# Side-chain substitutions in a nanobody against a rhodanese domain

The target was a rhodanese domain-containing protein from Pseudomonadota, and its sequence here may cover only one domain. The binder, a 114-residue nanobody, was modelled against a site formed by several helices and neighboring loops. Every structure and binding outcome below came from computation, not experiment.

Target sequence: MELSFEERVAEAKAQVSAVSPHEASQTRQSNPEVLFIDPRDAESIEKTTGIIPGALNVALSTLSSEEDNALPNELADRTRSIIAACQGGPMGALAAYALKKRGYENVRFMDGGTQAWLEAGFETVR

Starting nanobody: QVQLQESGGGLVQAGGSLRLSCAASGSSVSGYAMGWYRQAPGKQREFVAISYGGGAVYAGSVKGRFTISRDNAKNTVYLQMNSLEPEDTAVYYCNVEYGDEQYWGQGTQVTVSA

Structure prediction before any mutation:
Amino acid sequence: MELSFEERVAEAKAQVSAVSPHEASQTRQSNPEVLFIDPRDAESIEKTTGIIPGALNVALSTLSSEEDNALPNELADRTRSIIAACQGGPMGALAAYALKKRGYENVRFMDGGTQAWLEAGFETVR
Amino acid sequence: QVQLQESGGGLVQAGGSLRLSCAASGSSVSGYAMGWYRQAPGKQREFVAISYGGGAVYAGSVKGRFTISRDNAKNTVYLQMNSLEPEDTAVYYCNVEYGDEQYWGQGTQVTVSA
């Protein structure tokens, strides 16, 4: 059985928790070890929102790979708290779920993505 | 691969309304984040609205006046623009993040006269 993109996003959202931009900001203030990740390509980041400061840009395809050595060193610790943010949320949910399936226990996604982060008054960088 | 074609732009008097359409072809865009951006001459491209499945985000300057919506059967996203003001004048671009790539339409001109 092959799920549509919309069905995959719904499945991901049923399995991983969302955070608001304000909750994500507060989480990073109280836990500086939290890692923001952004699964978009560089062009999307540059032409739309920019990237949340300190976020790791890592492709969704890399996060979905079954090979452990494909992941960046920043993701080596599977107990690390991780918040995924894309432009608007769907790819962030998929990214978080991909990591959860690889055994990461503390993964969430930002509801409304980096665009909602900007509209809440927080900054991005290019 | 996805191609996007905007339509519905034009000249309208202040206070008027327009509905922009963005038709996608090549693949279904259902469930993907799709948005509208605009660019006035000499200015940077500016966010207008994004639809991301169960919700939407709007720029503060258009909130309450603009509504983004979708018709998945037609593979199309819409921007209903009400209470238009001269500062809404711009080329409006449709955008989708599809896989790891960004797709943009060619743009449609909206001109709001005083």

Residues are numbered sequentially along each chain, not by an antibody scheme. The starting nanobody met the target with its three binding loops (CDR1 to CDR3) and with framework residues such as Tyr37, Phe47 and Trp104. Each trial altered the best nanobody so far, called the reference, and was compared with it.

## Trial 1: Ser30→Asp and Ala33→Asn

In CDR1, Ser30 hydrogen-bonded to the target's Glu6, and Ala33 rested against its Pro90. Predicted affinity decreased sharply, and the variant could not be placed reliably. Aspartate may have repelled Glu6, or asparagine may have crowded the proline, but the two effects could not be separated.

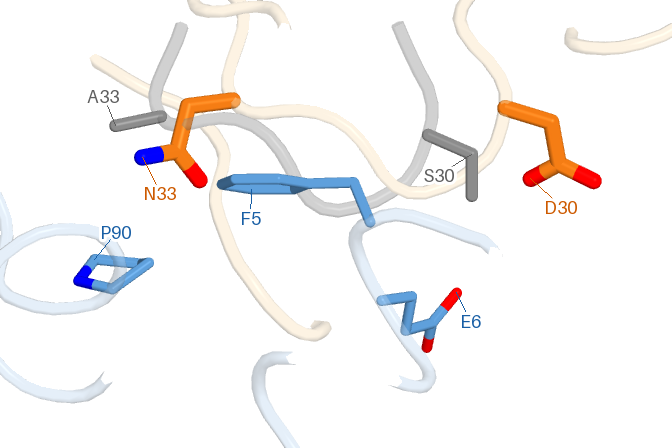
Ser30→Asp and Ala33→Asn near target Phe5, Glu6 and Pro90, with old side chains gray, new ones orange and target residues blue. Here and below, any dashes link polar atoms that lie close in one sampled model; the text goes by what most predictions agree on, which may be fewer bonds.

## Trial 2: Tyr98→Leu

Tyr98, in CDR3, had no consistent contact with the target. With leucine there, the modelled interaction got weaker and the binding geometry became uncertain. The contacts offered no explanation.

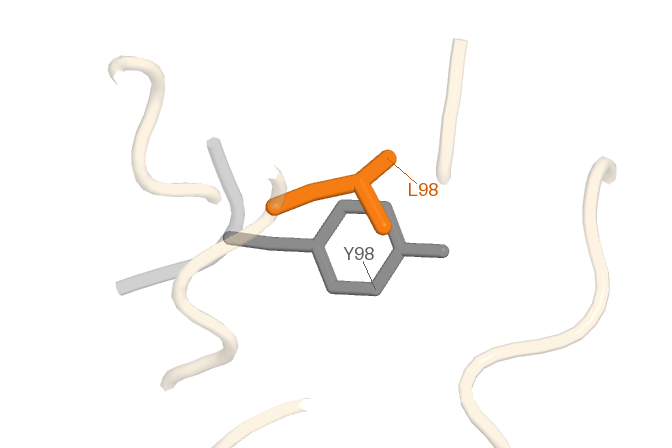
Tyr98→Leu, with no target residue near enough to draw.

## Trial 3: Ile50→Phe

Ile50 of CDR2 lay against the target's Gln87 and Gln115. The calculation disfavored phenylalanine and gave no dependable structure for the complex. A rigid ring may have been too bulky beside these glutamines, which also hydrogen-bonded to the nanobody's Tyr37.

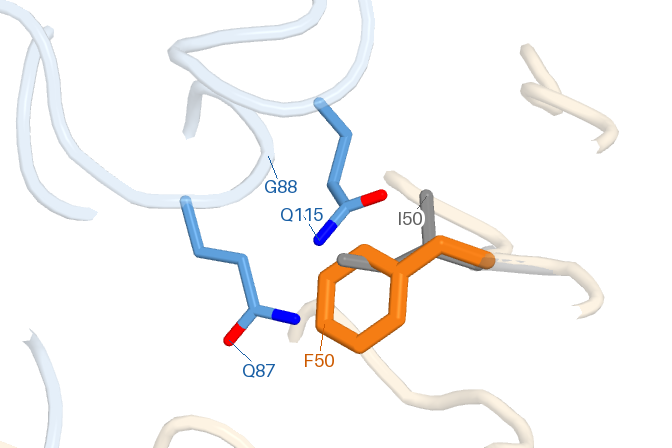
Ile50→Phe beside target Gln87, Gly88 and Gln115.

## Trial 4: Glu97→Tyr

Glu97, in CDR3, formed a salt bridge with the target's Arg40 and touched its Gln87 and Met91. The tyrosine variant was far less likely to bind, by the model, and had no well-defined placement. Trading a carboxylate for a large neutral ring probably cost both charge pairing and fit.

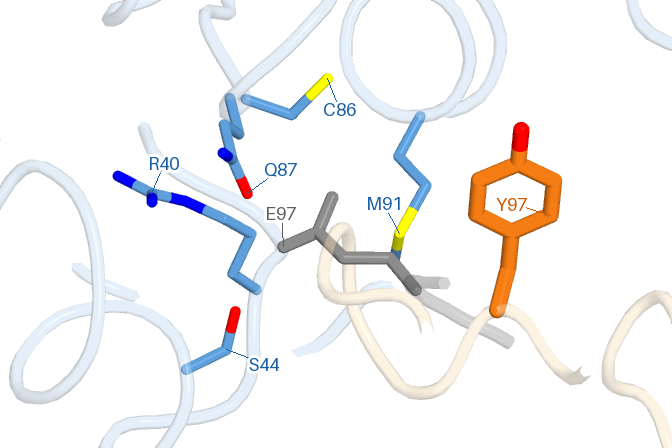
Glu97→Tyr among target Arg40, Ser44, Cys86, Gln87 and Met91.

## Trial 5: Ser30→Gly and Glu101→Asp

Ser30 hydrogen-bonded to target Glu6, while Glu101 of CDR3 only grazed target Asp41 and Ser44. The pair came out behind in the prediction, with an uncertain orientation. Glycine lacks serine's hydroxyl and can loosen a loop, though the shorter acid at 101 may also have contributed.

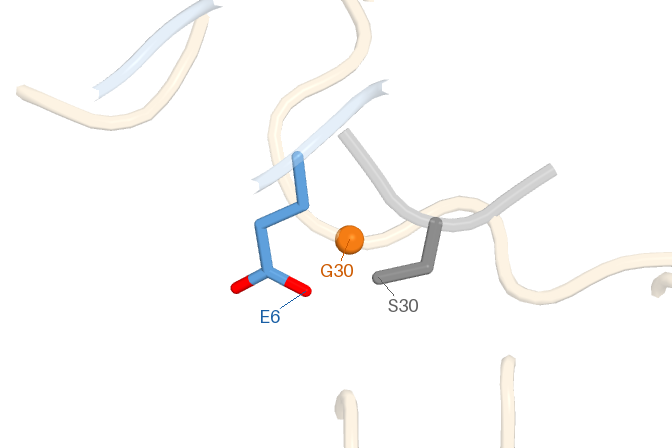
Ser30→Gly beside target Glu6.

## Trial 6: Glu97→Gly and Gln102→Glu

Both positions were in CDR3, where Glu97 paired with target Arg40 and Gln102 leaned on the helix carrying target Ser44 and Thr48. The modelled interaction got much weaker, and no trustworthy arrangement emerged. Losing the side chain at 97 was a plausible cause, although the new charge at 102 was not tested alone.

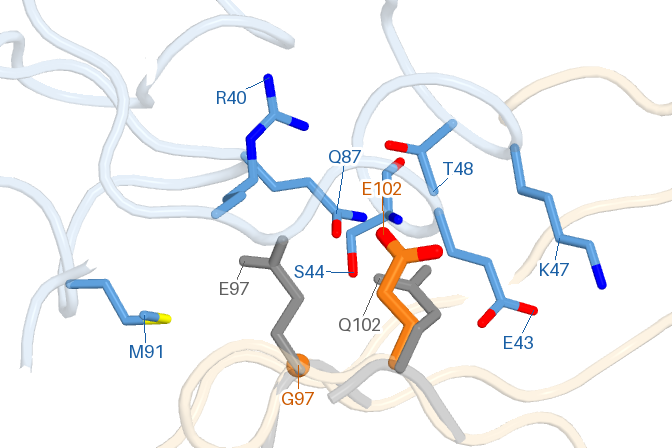
Glu97→Gly and Gln102→Glu, overlaid on the reference pose near target Arg40, Ser44, Thr48, Gln87 and Met91.

## Trial 7: Tyr32→Ser

In the starting design, still the reference, Tyr32 of CDR1 sat against the target's Phe5. Predicted affinity increased with serine, and this variant became the reference. Ser32 still touched Phe5, and the nanobody's Tyr98 now reached it too. The smaller side chain may have made room for CDR3 to close on the exposed ring.

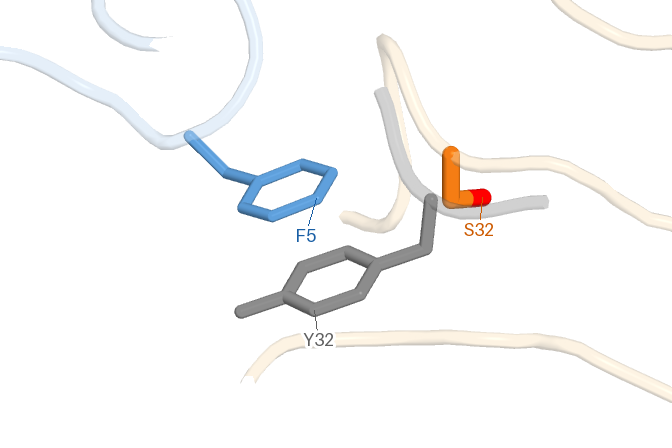
Tyr32→Ser next to target Phe5.

## Trial 8: Tyr98→Arg

Tyr98 now rested on target Phe5. Arginine in its place was disfavored by the calculation. Arg98 kept that contact, but the nanobody's Ser32 lost its own. A long, charged side chain may have fitted less well around this nonpolar ring.

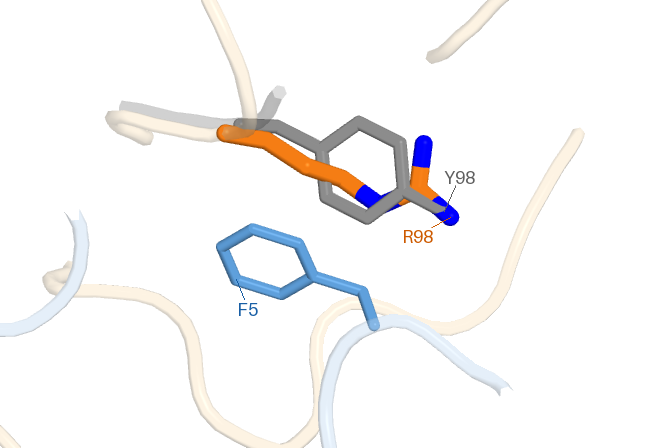
Tyr98→Arg next to target Phe5.

## Trial 9: Ser30→Asn

In this reference, Ser30 touched target Glu6 without the earlier hydrogen bond. Asparagine came out ahead in the prediction and was carried forward with Ser32. Asn30 touched the same glutamate, so the contacts did not explain the gain. A neutral amide is, however, a chemically reasonable neighbor for a carboxylate.

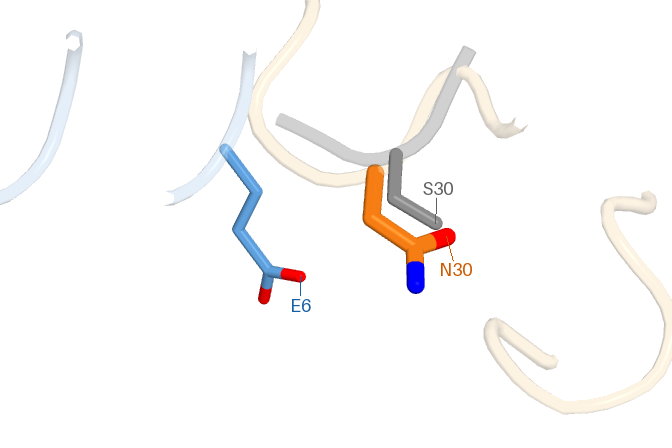
Ser30→Asn beside target Glu6.

## Trial 10: Glu97→Arg

Glu97 now lay against target Cys86, Gln87 and Met91 and hydrogen-bonded to the Gln87 backbone. Reversing its charge caused a large decrease in predicted affinity and left the complex poorly defined. Arginine cannot replace a carboxylate as a hydrogen-bond acceptor, and it probably brought positive charge near target Arg40.

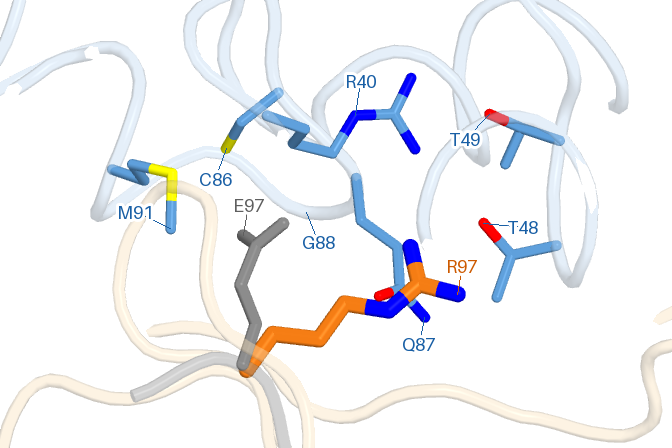
Glu97→Arg, overlaid on the reference pose near target Arg40, Cys86, Gln87, Gly88 and Met91.

## Trial 11: Ala59→Val and Tyr98→Trp

Ala59 of CDR2 just brushed target Glu119, and Tyr98 contacted target Phe5. Together the substitutions were strongly disfavored by the calculation. Both new residues kept those contacts. The nanobody's Asn30 even gained hydrogen bonding to target Glu6, as did its Glu97 to the target's Gly88 backbone. The contacts therefore did not explain the loss, though added bulk at either position may have caused strain.

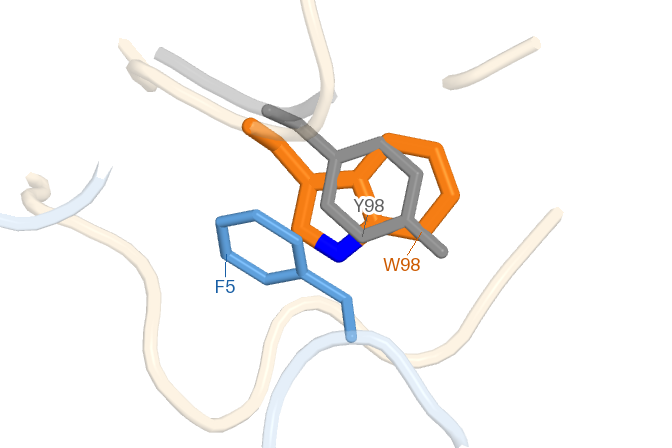
Tyr98→Trp next to target Phe5.

## Trial 12: Tyr98→Leu and Glu101→Gly

Within CDR3, Tyr98 lay on target Phe5, and Glu101 made only glancing contact with target Met91. The modelled interaction got stronger, and both substitutions joined the reference. Leu98 stayed on Phe5, Gly101 had no lasting target contact, and the nanobody's Glu97 again touched target Arg40.

Leucine suits a nonpolar ring, and glycine may have let the loop settle. Neither could be credited alone, especially as Tyr98→Leu had lowered predicted affinity in the starting design. Its effect seemed to depend on the surrounding residues.

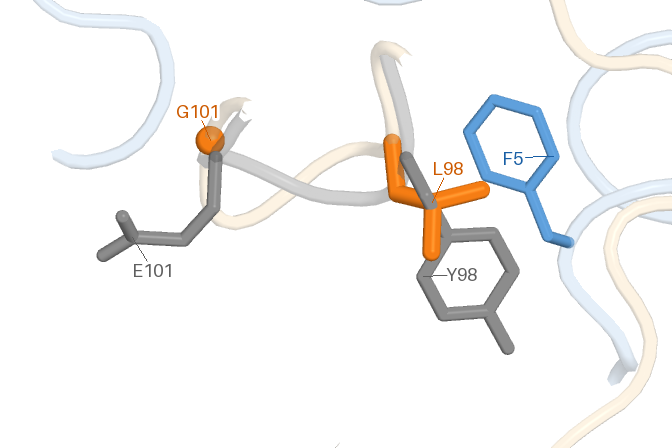
Tyr98→Leu and Glu101→Gly, with target Phe5.

## Trial 13: Tyr58→Phe

Tyr58 of CDR2 only skimmed target Glu119. Predicted affinity was essentially unchanged, and the reference kept tyrosine. Phe58 made the same marginal contact, suggesting that the hydroxyl contributed little.

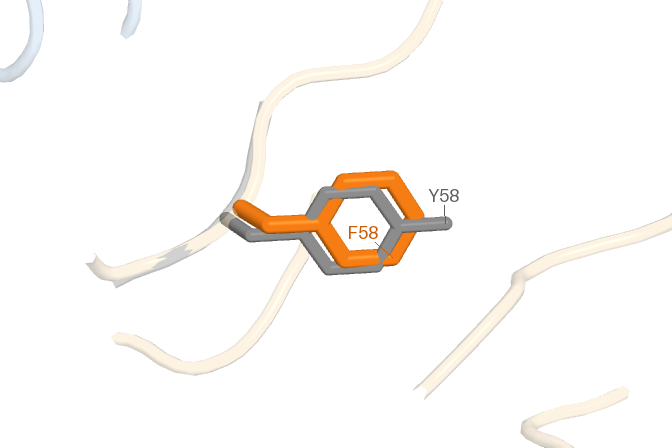
Tyr58→Phe, with no target residue within drawing range.

## Trial 14: Tyr52→Ile

Tyr52 of CDR2 covered the target's loop residues Gly88, Asp111 and Gly112. Isoleucine made the nanobody less likely to bind, by the model. It still touched the glycines but no longer reached Asp111. Glycines leave backbone exposed, and a flat ring probably covered that surface better than a short, branched side chain.

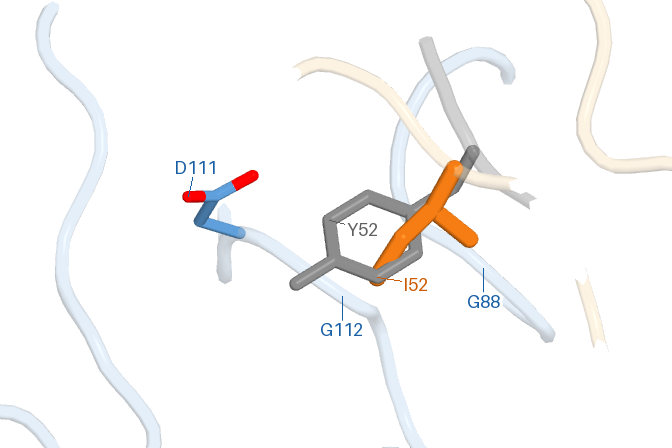
Tyr52→Ile against target Gly88, Asp111 and Gly112.

## Trial 15: Glu97→Gly and Gln102→Asn

Glu97 contacted target Arg40, Cys86 and Met91 and hydrogen-bonded to the Gln87 backbone. Gln102 touched target Ser44 and also hydrogen-bonded to Gln87. The variant came out far behind in the prediction and could not be positioned with confidence. Glycine removed the carboxylate, and asparagine may have been too short to reach Gln87, but their shares of the loss were unknown.

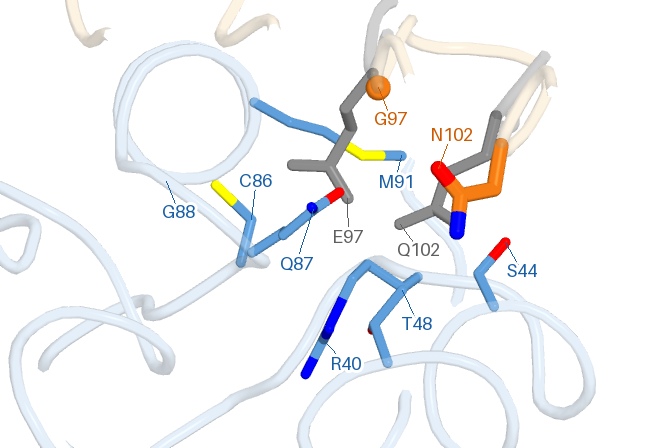
Glu97→Gly and Gln102→Asn, overlaid on the reference pose near target Arg40, Ser44, Cys86, Gln87 and Met91.

## Trial 16: Glu97→Asn

Glu97 again started between target Arg40, Cys86, Gln87 and Met91. With asparagine, predicted affinity fell steeply and the binding mode was unresolved. Polarity alone was apparently not enough, which suggested a need for glutamate's charge, its reach, or both.

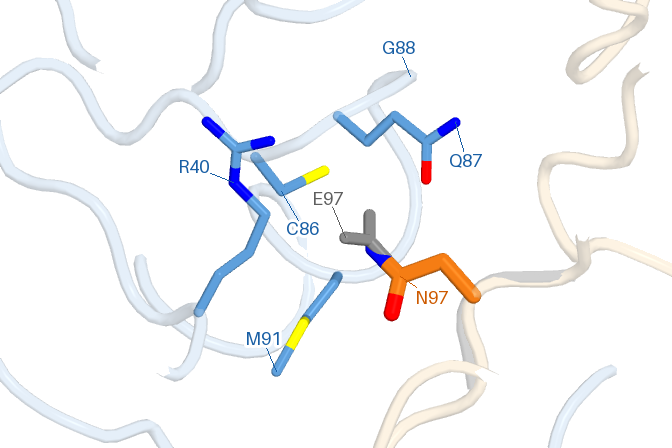
Glu97→Asn, overlaid on the reference pose near target Arg40, Cys86, Gln87, Gly88 and Met91.

## The resulting design

The best design was that of trial 12, carrying Ser30→Asn, Tyr32→Ser, Tyr98→Leu and Glu101→Gly. Its predicted affinity was far higher than that of the start, and its interface was modelled with confidence.

Final nanobody: QVQLQESGGGLVQAGGSLRLSCAASGSSVNGSAMGWYRQAPGKQREFVAISYGGGAVYAGSVKGRFTISRDNAKNTVYLQMNSLEPEDTAVYYCNVELGDGQYWGQGTQVTVSA

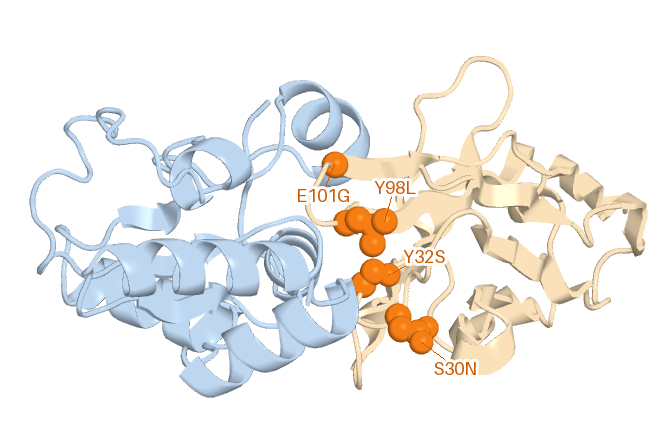
The final complex, with the target pale blue, the nanobody pale orange and the side chains that differ from the start as orange spheres.

## What this target wants from a binder

Most clearly, the predictions favored glutamate at binder position 97, beside target Arg40 and the Gln87 backbone. Target Gln87 was a hub, also hydrogen-bonding to the binder's Tyr37, Asn95 and Gln102. In CDR2, the calculation preferred isoleucine at 50 and a tyrosine ring at 52.

Around target Phe5 and Glu6, the predictions favored a neutral amide at binder position 30 and a small residue at 32. Leucine at 98 was favored only in that setting, together with glycine at 101.

Some supporting contacts went untested. The binder's Phe47 met target Gln115, its Val57 met Ala116 and Glu119, its Lys63 formed a salt bridge with Glu119, and its Trp104 lay on Lys47 and Thr48. Binder Arg45 remained close to the like-charged target Lys47.

The predictions argued against replacing binder Glu97, or placing phenylalanine at 50, isoleucine at 52 or arginine at 98. Aspartate or glycine at 30, asparagine at 33, valine at 59, tryptophan at 98, aspartate at 101 and changes at 102 appeared only in disfavored pairs, so the computed case against each was less certain.